The target was a bacterial BrnT family toxin.

Target sequence: MHILLLVRFEWDKTKAASNAKKHGVRFSEAIVALEDEAAVTIEDPDSQGEERFISIGTDDRARVLVTVFACRDDAIRIISSRQASKKERRLYEEQP

Starting nanobody, numbered sequentially along the chain: QVQLVESGGGSVQAGGSLRLSCAASGKTSSIYLLGWFRQAPGKEREGVAALNTIFGRTYYADSVKGRFTVSLDNAKNTVYLQMNSLKPEDTALYYCAAGKIVARNVLREGRYDYWGQGTQVTVSA

Here is the predicted structure of the unmutated complex.
Amino acid sequence: MHILLLVRFEWDKTKAASNAKKHGVRFSEAIVALEDEAAVTIEDPDSQGEERFISIGTDDRARVLVTVFACRDDAIRIISSRQASKKERRLYEEQP
Amino acid sequence: QVQLVESGGGSVQAGGSLRLSCAASGKTSSIYLLGWFRQAPGKEREGVAALNTIFGRTYYADSVKGRFTVSLDNAKNTVYLQMNSLKPEDTALYYCAAGKIVARNVLREGRYDYWGQGTQVTVSA
């Protein structure tokens, strides 16, 4: 398997701090979950004007995270990340 | 709503090379998984290579690793399969496929929503 192409990650510092306080997930940990080869990624059906994606993947502590991000020309912008609900965890674990 | 047209197939001697192209048109902005499949006569269709367009990650069947390379030209909406060191067992009808969802096991047909009609590759001993 080829190593991922160089992908730059970015985020708003204030949002990252509030996300860590609210959800216990640092955006640096969300990067690991985004790079999970088994991650399930779909386009956010409610996004308007800006394409957003929802990714369900595992981080380096074996947590299943739900991460919302947007693609820019040369970067992935992390918007939020939280632990998966029981239903969302099942979706990840039961993919064929 | 997405049309895929393969080209570049043909006949080549064993050890030779071919480059397949797959031109995508229609609503391609919703495509995040691109794949190549092949089917030899009397065999099940099998995944050969795939590309995750979100992170640029590539995947290959064990039988083609080190010989085949998948790539994408975003400006042309065209995915390529470079096939080197071809063997007679690579003879097959090659299909381009596209998917809206990235998940595990991307060399399985069920990951793909749109399919081309195929281009024939024939490798002579």

All structures and outcomes here were computed, so experiments might show different effects on binding.

The first trial replaced Arg108 with Leu in the binder's CDR3 and was predicted to strengthen binding, making it the baseline. Both side chains only grazed the target's Pro96, although the binder's Arg111 now packed against that proline, so the benefit may have been indirect.

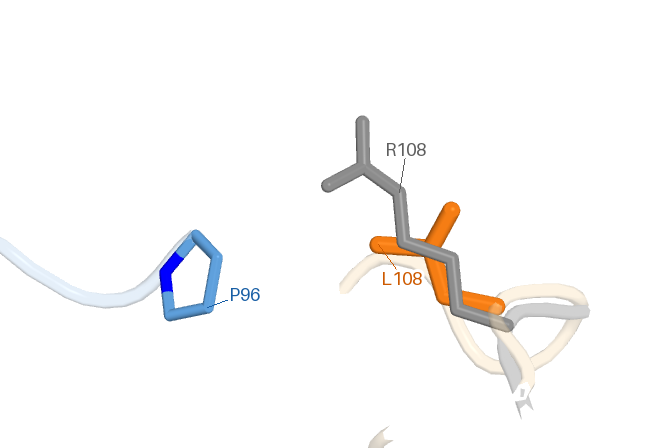
Arg108 to Leu beside target Pro96, with the old side chain gray, the new one orange and target residues blue. Each close-up shows one of several predicted models, with close polar atoms joined by dashes; the text counts only contacts that most of the models share.

Changing Ile54 to Trp in CDR2 was predicted to weaken binding and was dropped. The isoleucine had rested on the target's Thr41, Phe53 and Phe69, whereas the variant could not be placed reliably. The indole may have been too bulky for this strand surface.

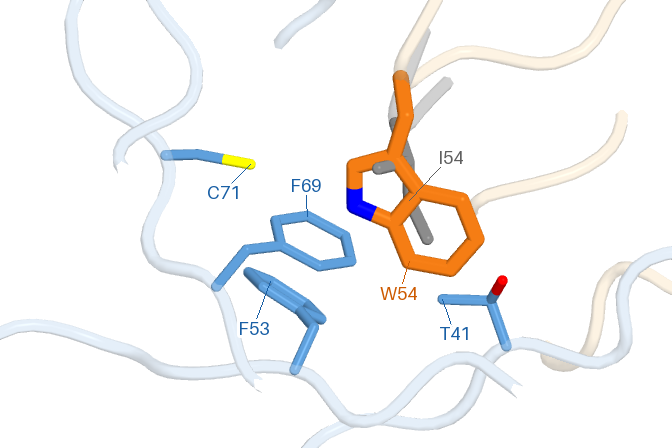
Ile54 to Trp, with target Thr41, Phe53, Phe69 and Cys71.

Thr28 to Tyr, Phe55 to Trp and Ala103 to Ser together were predicted to bind far worse and were discarded. The binder's Phe55 had packed against target Phe69 and Ile76, while the other two made only glancing contact. All three side chains grew, but without a dependable model of the complex, the cause remained open.

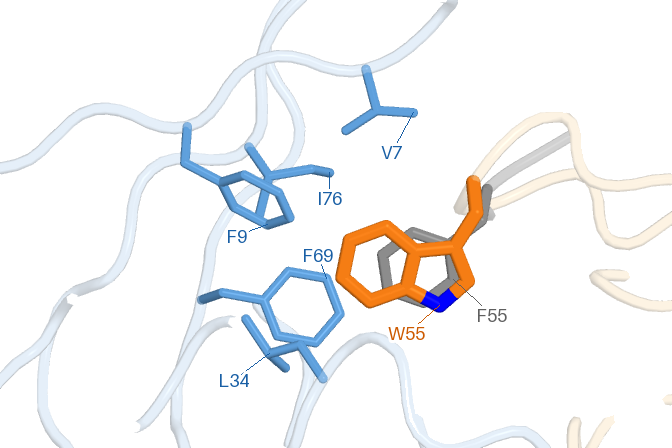
Phe55 to Trp, with target Val7, Phe9, Leu34, Phe69 and Ile76.

Tyr32 to Leu in CDR1 was predicted to stabilize the complex greatly and entered the baseline. The tyrosine had hydrogen-bonded to the target's Glu43 and Glu51 and leaned on Phe53. Leucine kept Phe53 and added Thr41 and Ile42, while the binder's Ser29 took over bonding to Glu51. A compact aliphatic group probably fitted these strands better, with the serine meeting the carboxylate's need for a partner.

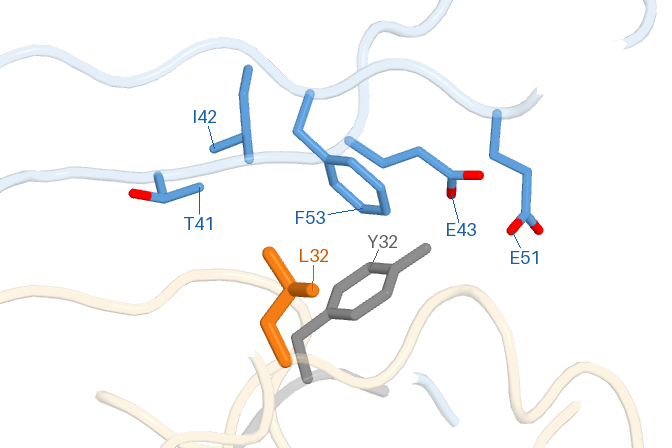
Tyr32 to Leu, with target Thr41, Ile42, Glu43, Glu51 and Phe53.

The next trial combined Asn52 to Lys, Ile101 to Met and Ala103 to Gly; it was predicted to bind better, and all three were kept. In CDR2, Lys52 bonded to the backbone of target Glu37, where asparagine had found no lasting partner. In CDR3, the flexible Met101 extended its packing from target Ile42 to Val40, while Gly103 stayed in light contact. The binder's Lys27 also gained a salt bridge with Glu43. No single replacement could be credited.

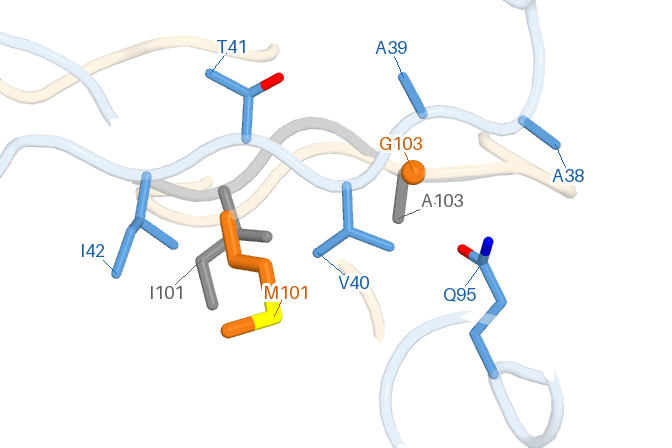
Ala103 to Gly and Ile101 to Met, with target Ala38, Ala39, Val40, Thr41, Ile42 and Gln95.

Lys27 to Asn, Gly56 to Met and Gly103 to Tyr were jointly predicted to destabilize the complex and were set aside. The salt bridge to target Glu43 disappeared. Met56 reached the target's Leu5, and Tyr103 lay against Val40, Gln95 and Pro96, but the binder's Met101 lost Val40 and its Arg104 lost bonds to the target's C-terminal backbone. The new packing may have come at the expense of better interactions.

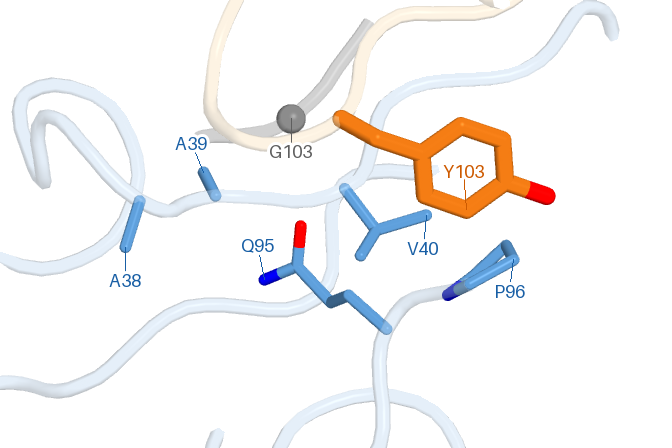
Gly103 to Tyr, with target Ala38, Ala39, Val40, Gln95 and Pro96.

Replacing the binder's Leu34 with Val, Phe55 with Met and Arg111 with Trp was predicted to strengthen binding, giving a new baseline. Val34 eased away from target Met1, and Met55 covered the same largely hydrophobic patch as phenylalanine had: the target's Val7, Phe9, Leu34, Glu35 and Ile76. In CDR3, Trp111 traded hydrogen bonds for packing on target Gln95 and Pro96, plausibly because a flat ring sits well against proline. The binder's Leu108 also closed on Pro96, and its Ile54 gained Cys71 and Ile76.

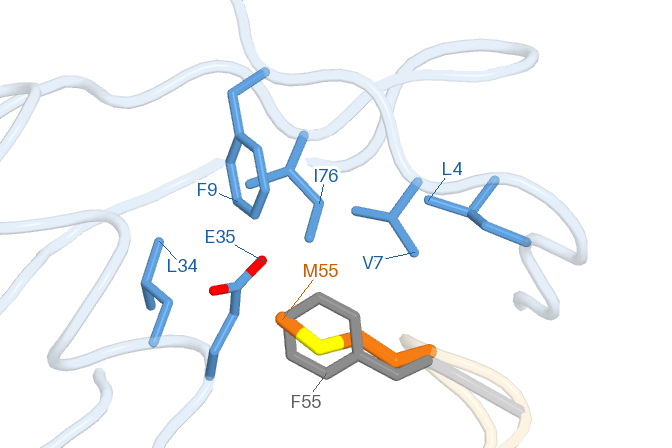
Phe55 to Met, with target Leu4, Val7, Phe9, Leu34, Glu35 and Ile76.

Leu32 to Val, Lys52 to Arg and Lys100 to Ile left predicted binding about the same, so the baseline stood. The shorter Val32 kept target Phe53 but lost Thr41 and Ile42, while Arg52 bonded to the backbone of Ala39 as well as Glu37. Position 100 remained peripheral. Gains and losses may have cancelled.

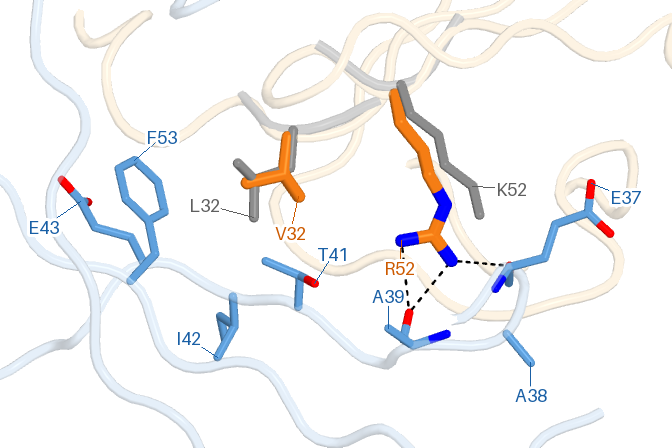
Leu32 to Val and Lys52 to Arg, with target Glu37, Ala39, Thr41, Ile42 and Phe53.

Reverting Met55 to Phe alone made no clear difference to predicted binding, and methionine stayed. Both covered the same target patch, suggesting that either hydrophobic side chain served, and that the earlier gain owed more to the binder's Val34, Trp111 or both.

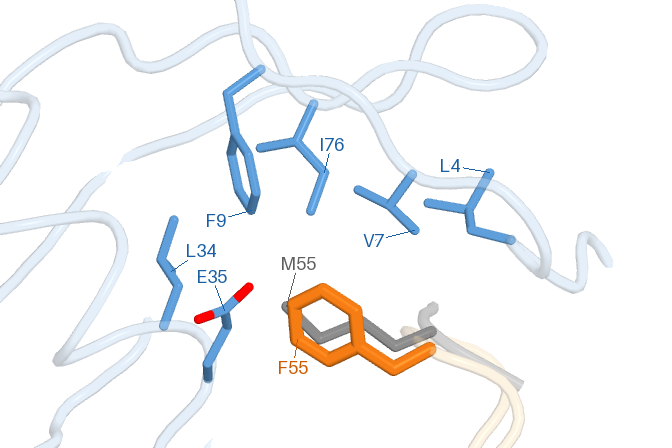
Met55 to Phe, with target Leu4, Val7, Phe9, Leu34, Glu35 and Ile76.

Met55 to Pro, Gly103 to Val and Arg104 to Pro were predicted to weaken binding severely and were abandoned. No trustworthy pose emerged. Arg104 had packed on target Ala38 and Gln95 and bonded to Gln95 through both its backbone and side chain. Proline lacks an amide hydrogen and restricts the backbone, so it could have disrupted either loop, although the valine may also have contributed.

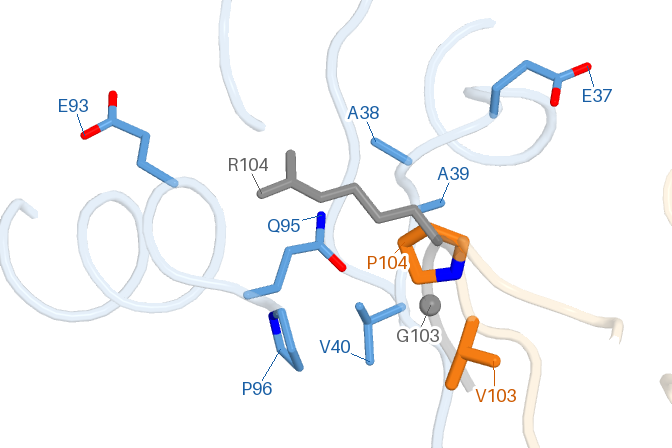
Arg104 to Pro and Gly103 to Val, with target Glu37, Ala38, Val40, Gln95 and Pro96.

A variant carrying Ile54 to Asn, Val102 to Phe and Arg104 to Ser was predicted to bind far worse and was not kept. The binder shifted on the target. Asn54 lost the backbone pairing with target His2 and Leu4 and the packing on Phe69 and Ile76, perhaps because a polar amide suited that hydrophobic surface poorly. Phe102 retained the backbone bond to target Thr41, and Ser104 held Gln95 but not Pro96. The binder's Lys27, Ser29 and Lys52 all lost their polar contacts.

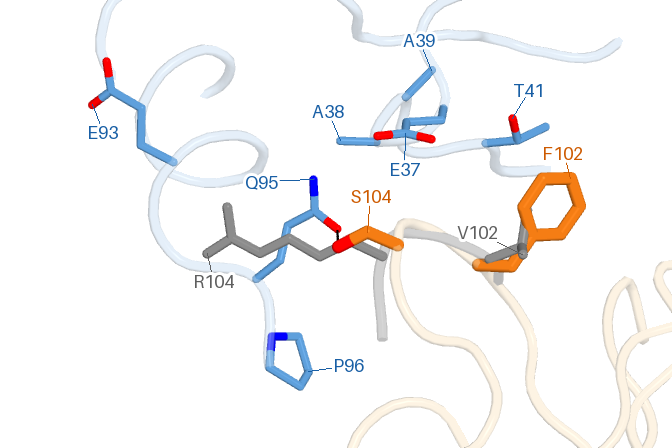
Arg104 to Ser and Val102 to Phe, with target Ala38, Thr41, Gln95 and Pro96.

Ile31 to Val, Lys52 to Thr and Gly103 to Asn were predicted to destabilize the complex greatly, leaving the baseline in place. Val31 still packed on target Met1, but Thr52 seemed too short to reach the Glu37 backbone. Asn103 pressed on target Gln95, while the binder's Met55 lost much of its hydrophobic patch.

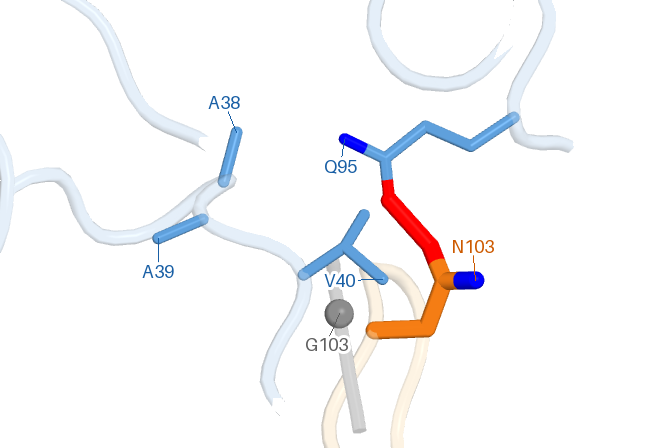
Gly103 to Asn, with target Ala38, Ala39, Val40 and Gln95.

On its own, Gly103 to Lys was predicted to bind far worse and was dropped. Lysine packed against target Val40, but the binder's Leu108 lost Pro96 and its Trp111 lost Gln95. A side chain here may have disturbed the fit of CDR3 against the target's tail, and a charge beside valine may have added to the cost.

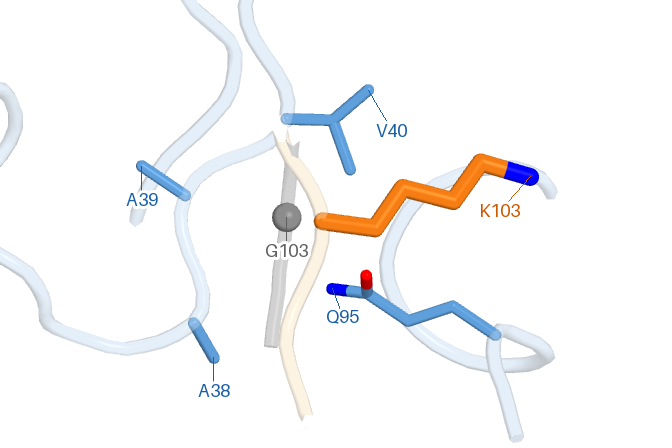
Gly103 to Lys, with target Ala38, Ala39, Val40 and Gln95.

Val34 to Met, Thr53 to Leu and Met55 to Phe in the binder left predicted binding essentially unchanged and were not adopted. Met34 and Leu53 both packed on target Met1, and the backbone bond from position 53 moved from target Ile3 to Leu4. Phe55 kept the usual patch, but the binder's Ile54 lost Phe69, Cys71 and Ile76, possibly offsetting the new packing.

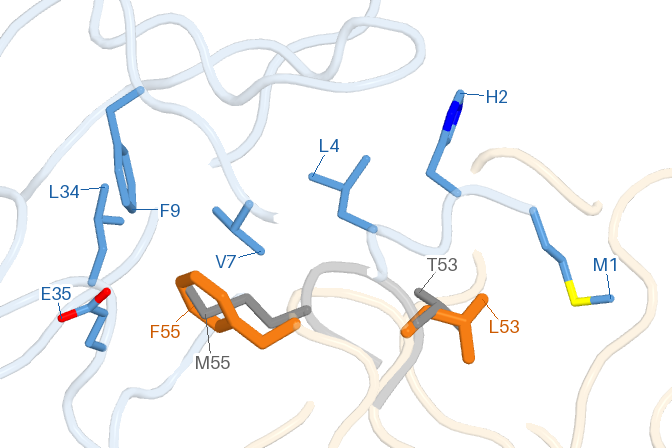
Met55 to Phe and Thr53 to Leu, with target Met1, Leu4, Val7, Phe9 and Leu34.

Asn105 to Ala in CDR3 was predicted to bind about as well as the baseline, which was retained. The hydrogen bond to the backbone of target Pro96 vanished, while the binder's Arg104 gained packing there. That bond appeared to be dispensable.

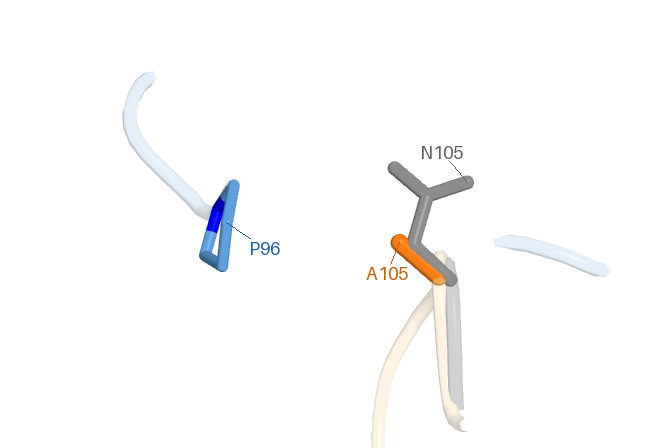
Asn105 to Ala beside target Pro96.

Ile54 to Tyr, Arg104 to Ile and Leu108 to His were predicted to weaken binding and were discarded. Tyr54 hydrogen-bonded to target Thr41 and kept Phe69, but lost Cys71, Ile76 and the backbone pairing with His2 and Leu4. Ile104 preserved its own backbone bond to target Gln95 but could not supply arginine's side-chain bonds, and His108 left Pro96. Any of these losses could have mattered.

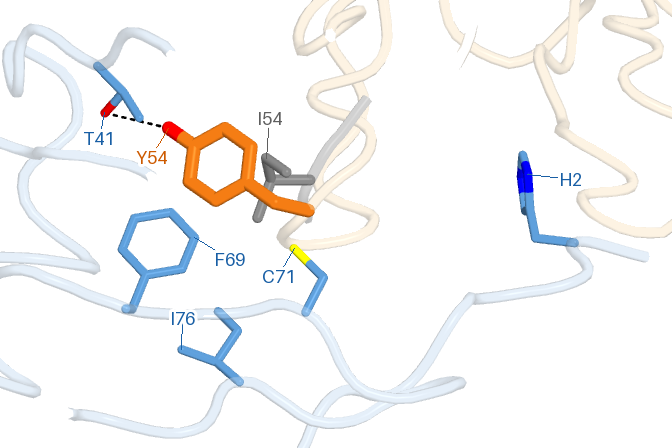
Ile54 to Tyr, with target His2, Thr41, Phe69, Cys71 and Ile76.

Leu32 to Phe, Thr53 to Arg and Arg104 to Tyr were predicted to weaken binding greatly and were not carried forward. Phe32 lost target Ile42 and reached toward Phe69 and Cys71, Arg53 gave up the backbone pairing with Ile3, and Tyr104 lacked arginine's bonds to the tail. The binder's Met55 also lost target Leu34 and Ile76. The phenylalanine result echoed the earlier preference for leucine over tyrosine, though it was not isolated.

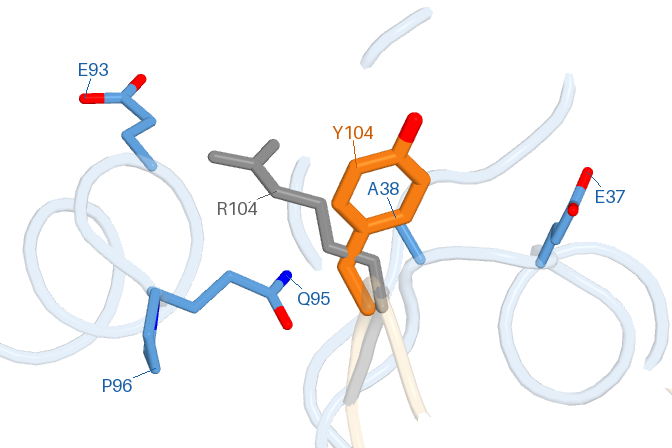
Arg104 to Tyr, with target Glu37, Ala38, Glu93, Gln95 and Pro96.

The best design came from the seventh trial and was predicted to bind far better than the start, with a confidently modelled interface. It carried Leu32, Val34, Lys52, Met55, Met101, Gly103, Leu108 and Trp111.

Final sequence: QVQLVESGGGSVQAGGSLRLSCAASGKTSSILLVGWFRQAPGKEREGVAALKTIMGRTYYADSVKGRFTVSLDNAKNTVYLQMNSLKPEDTALYYCAAGKMVGRNVLLEGWYDYWGQGTQVTVSA

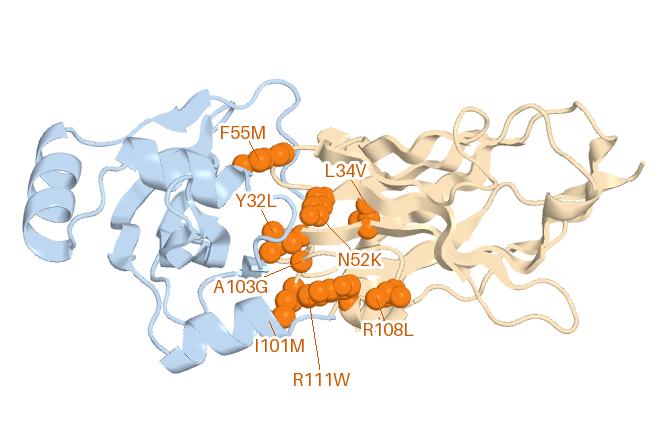
The final complex, with the target pale blue, the binder pale orange and side chains that differ from the start as orange spheres.

For this target, the predictions favored moderately sized hydrophobic side chains on the strands and neighboring helix: binder Leu32 against Thr41, Ile42 and Phe53, Ile54 against Phe69, Cys71 and Ile76, and Met or Phe at 55 on the patch around Phe9 and Leu34. Backbone bonds tied binder positions 53 and 54 to the target's N-terminus and position 102 to Thr41. With less direct evidence, the predictions favored Met101 on target Val40 and Ile42, a long basic residue at 52 for the Glu37 backbone, and Lys27 and Ser29 for Glu43 and Glu51. The target's Gln95 and Pro96 were best held by Arg104, Leu108 and Trp111, with glycine at 103. The clearest things to avoid were Tyr at 32, Trp at 54 and Lys at 103. Replacing Arg104, or putting anything larger than alanine at 103, also consistently accompanied weaker predicted binding, though mostly alongside other replacements.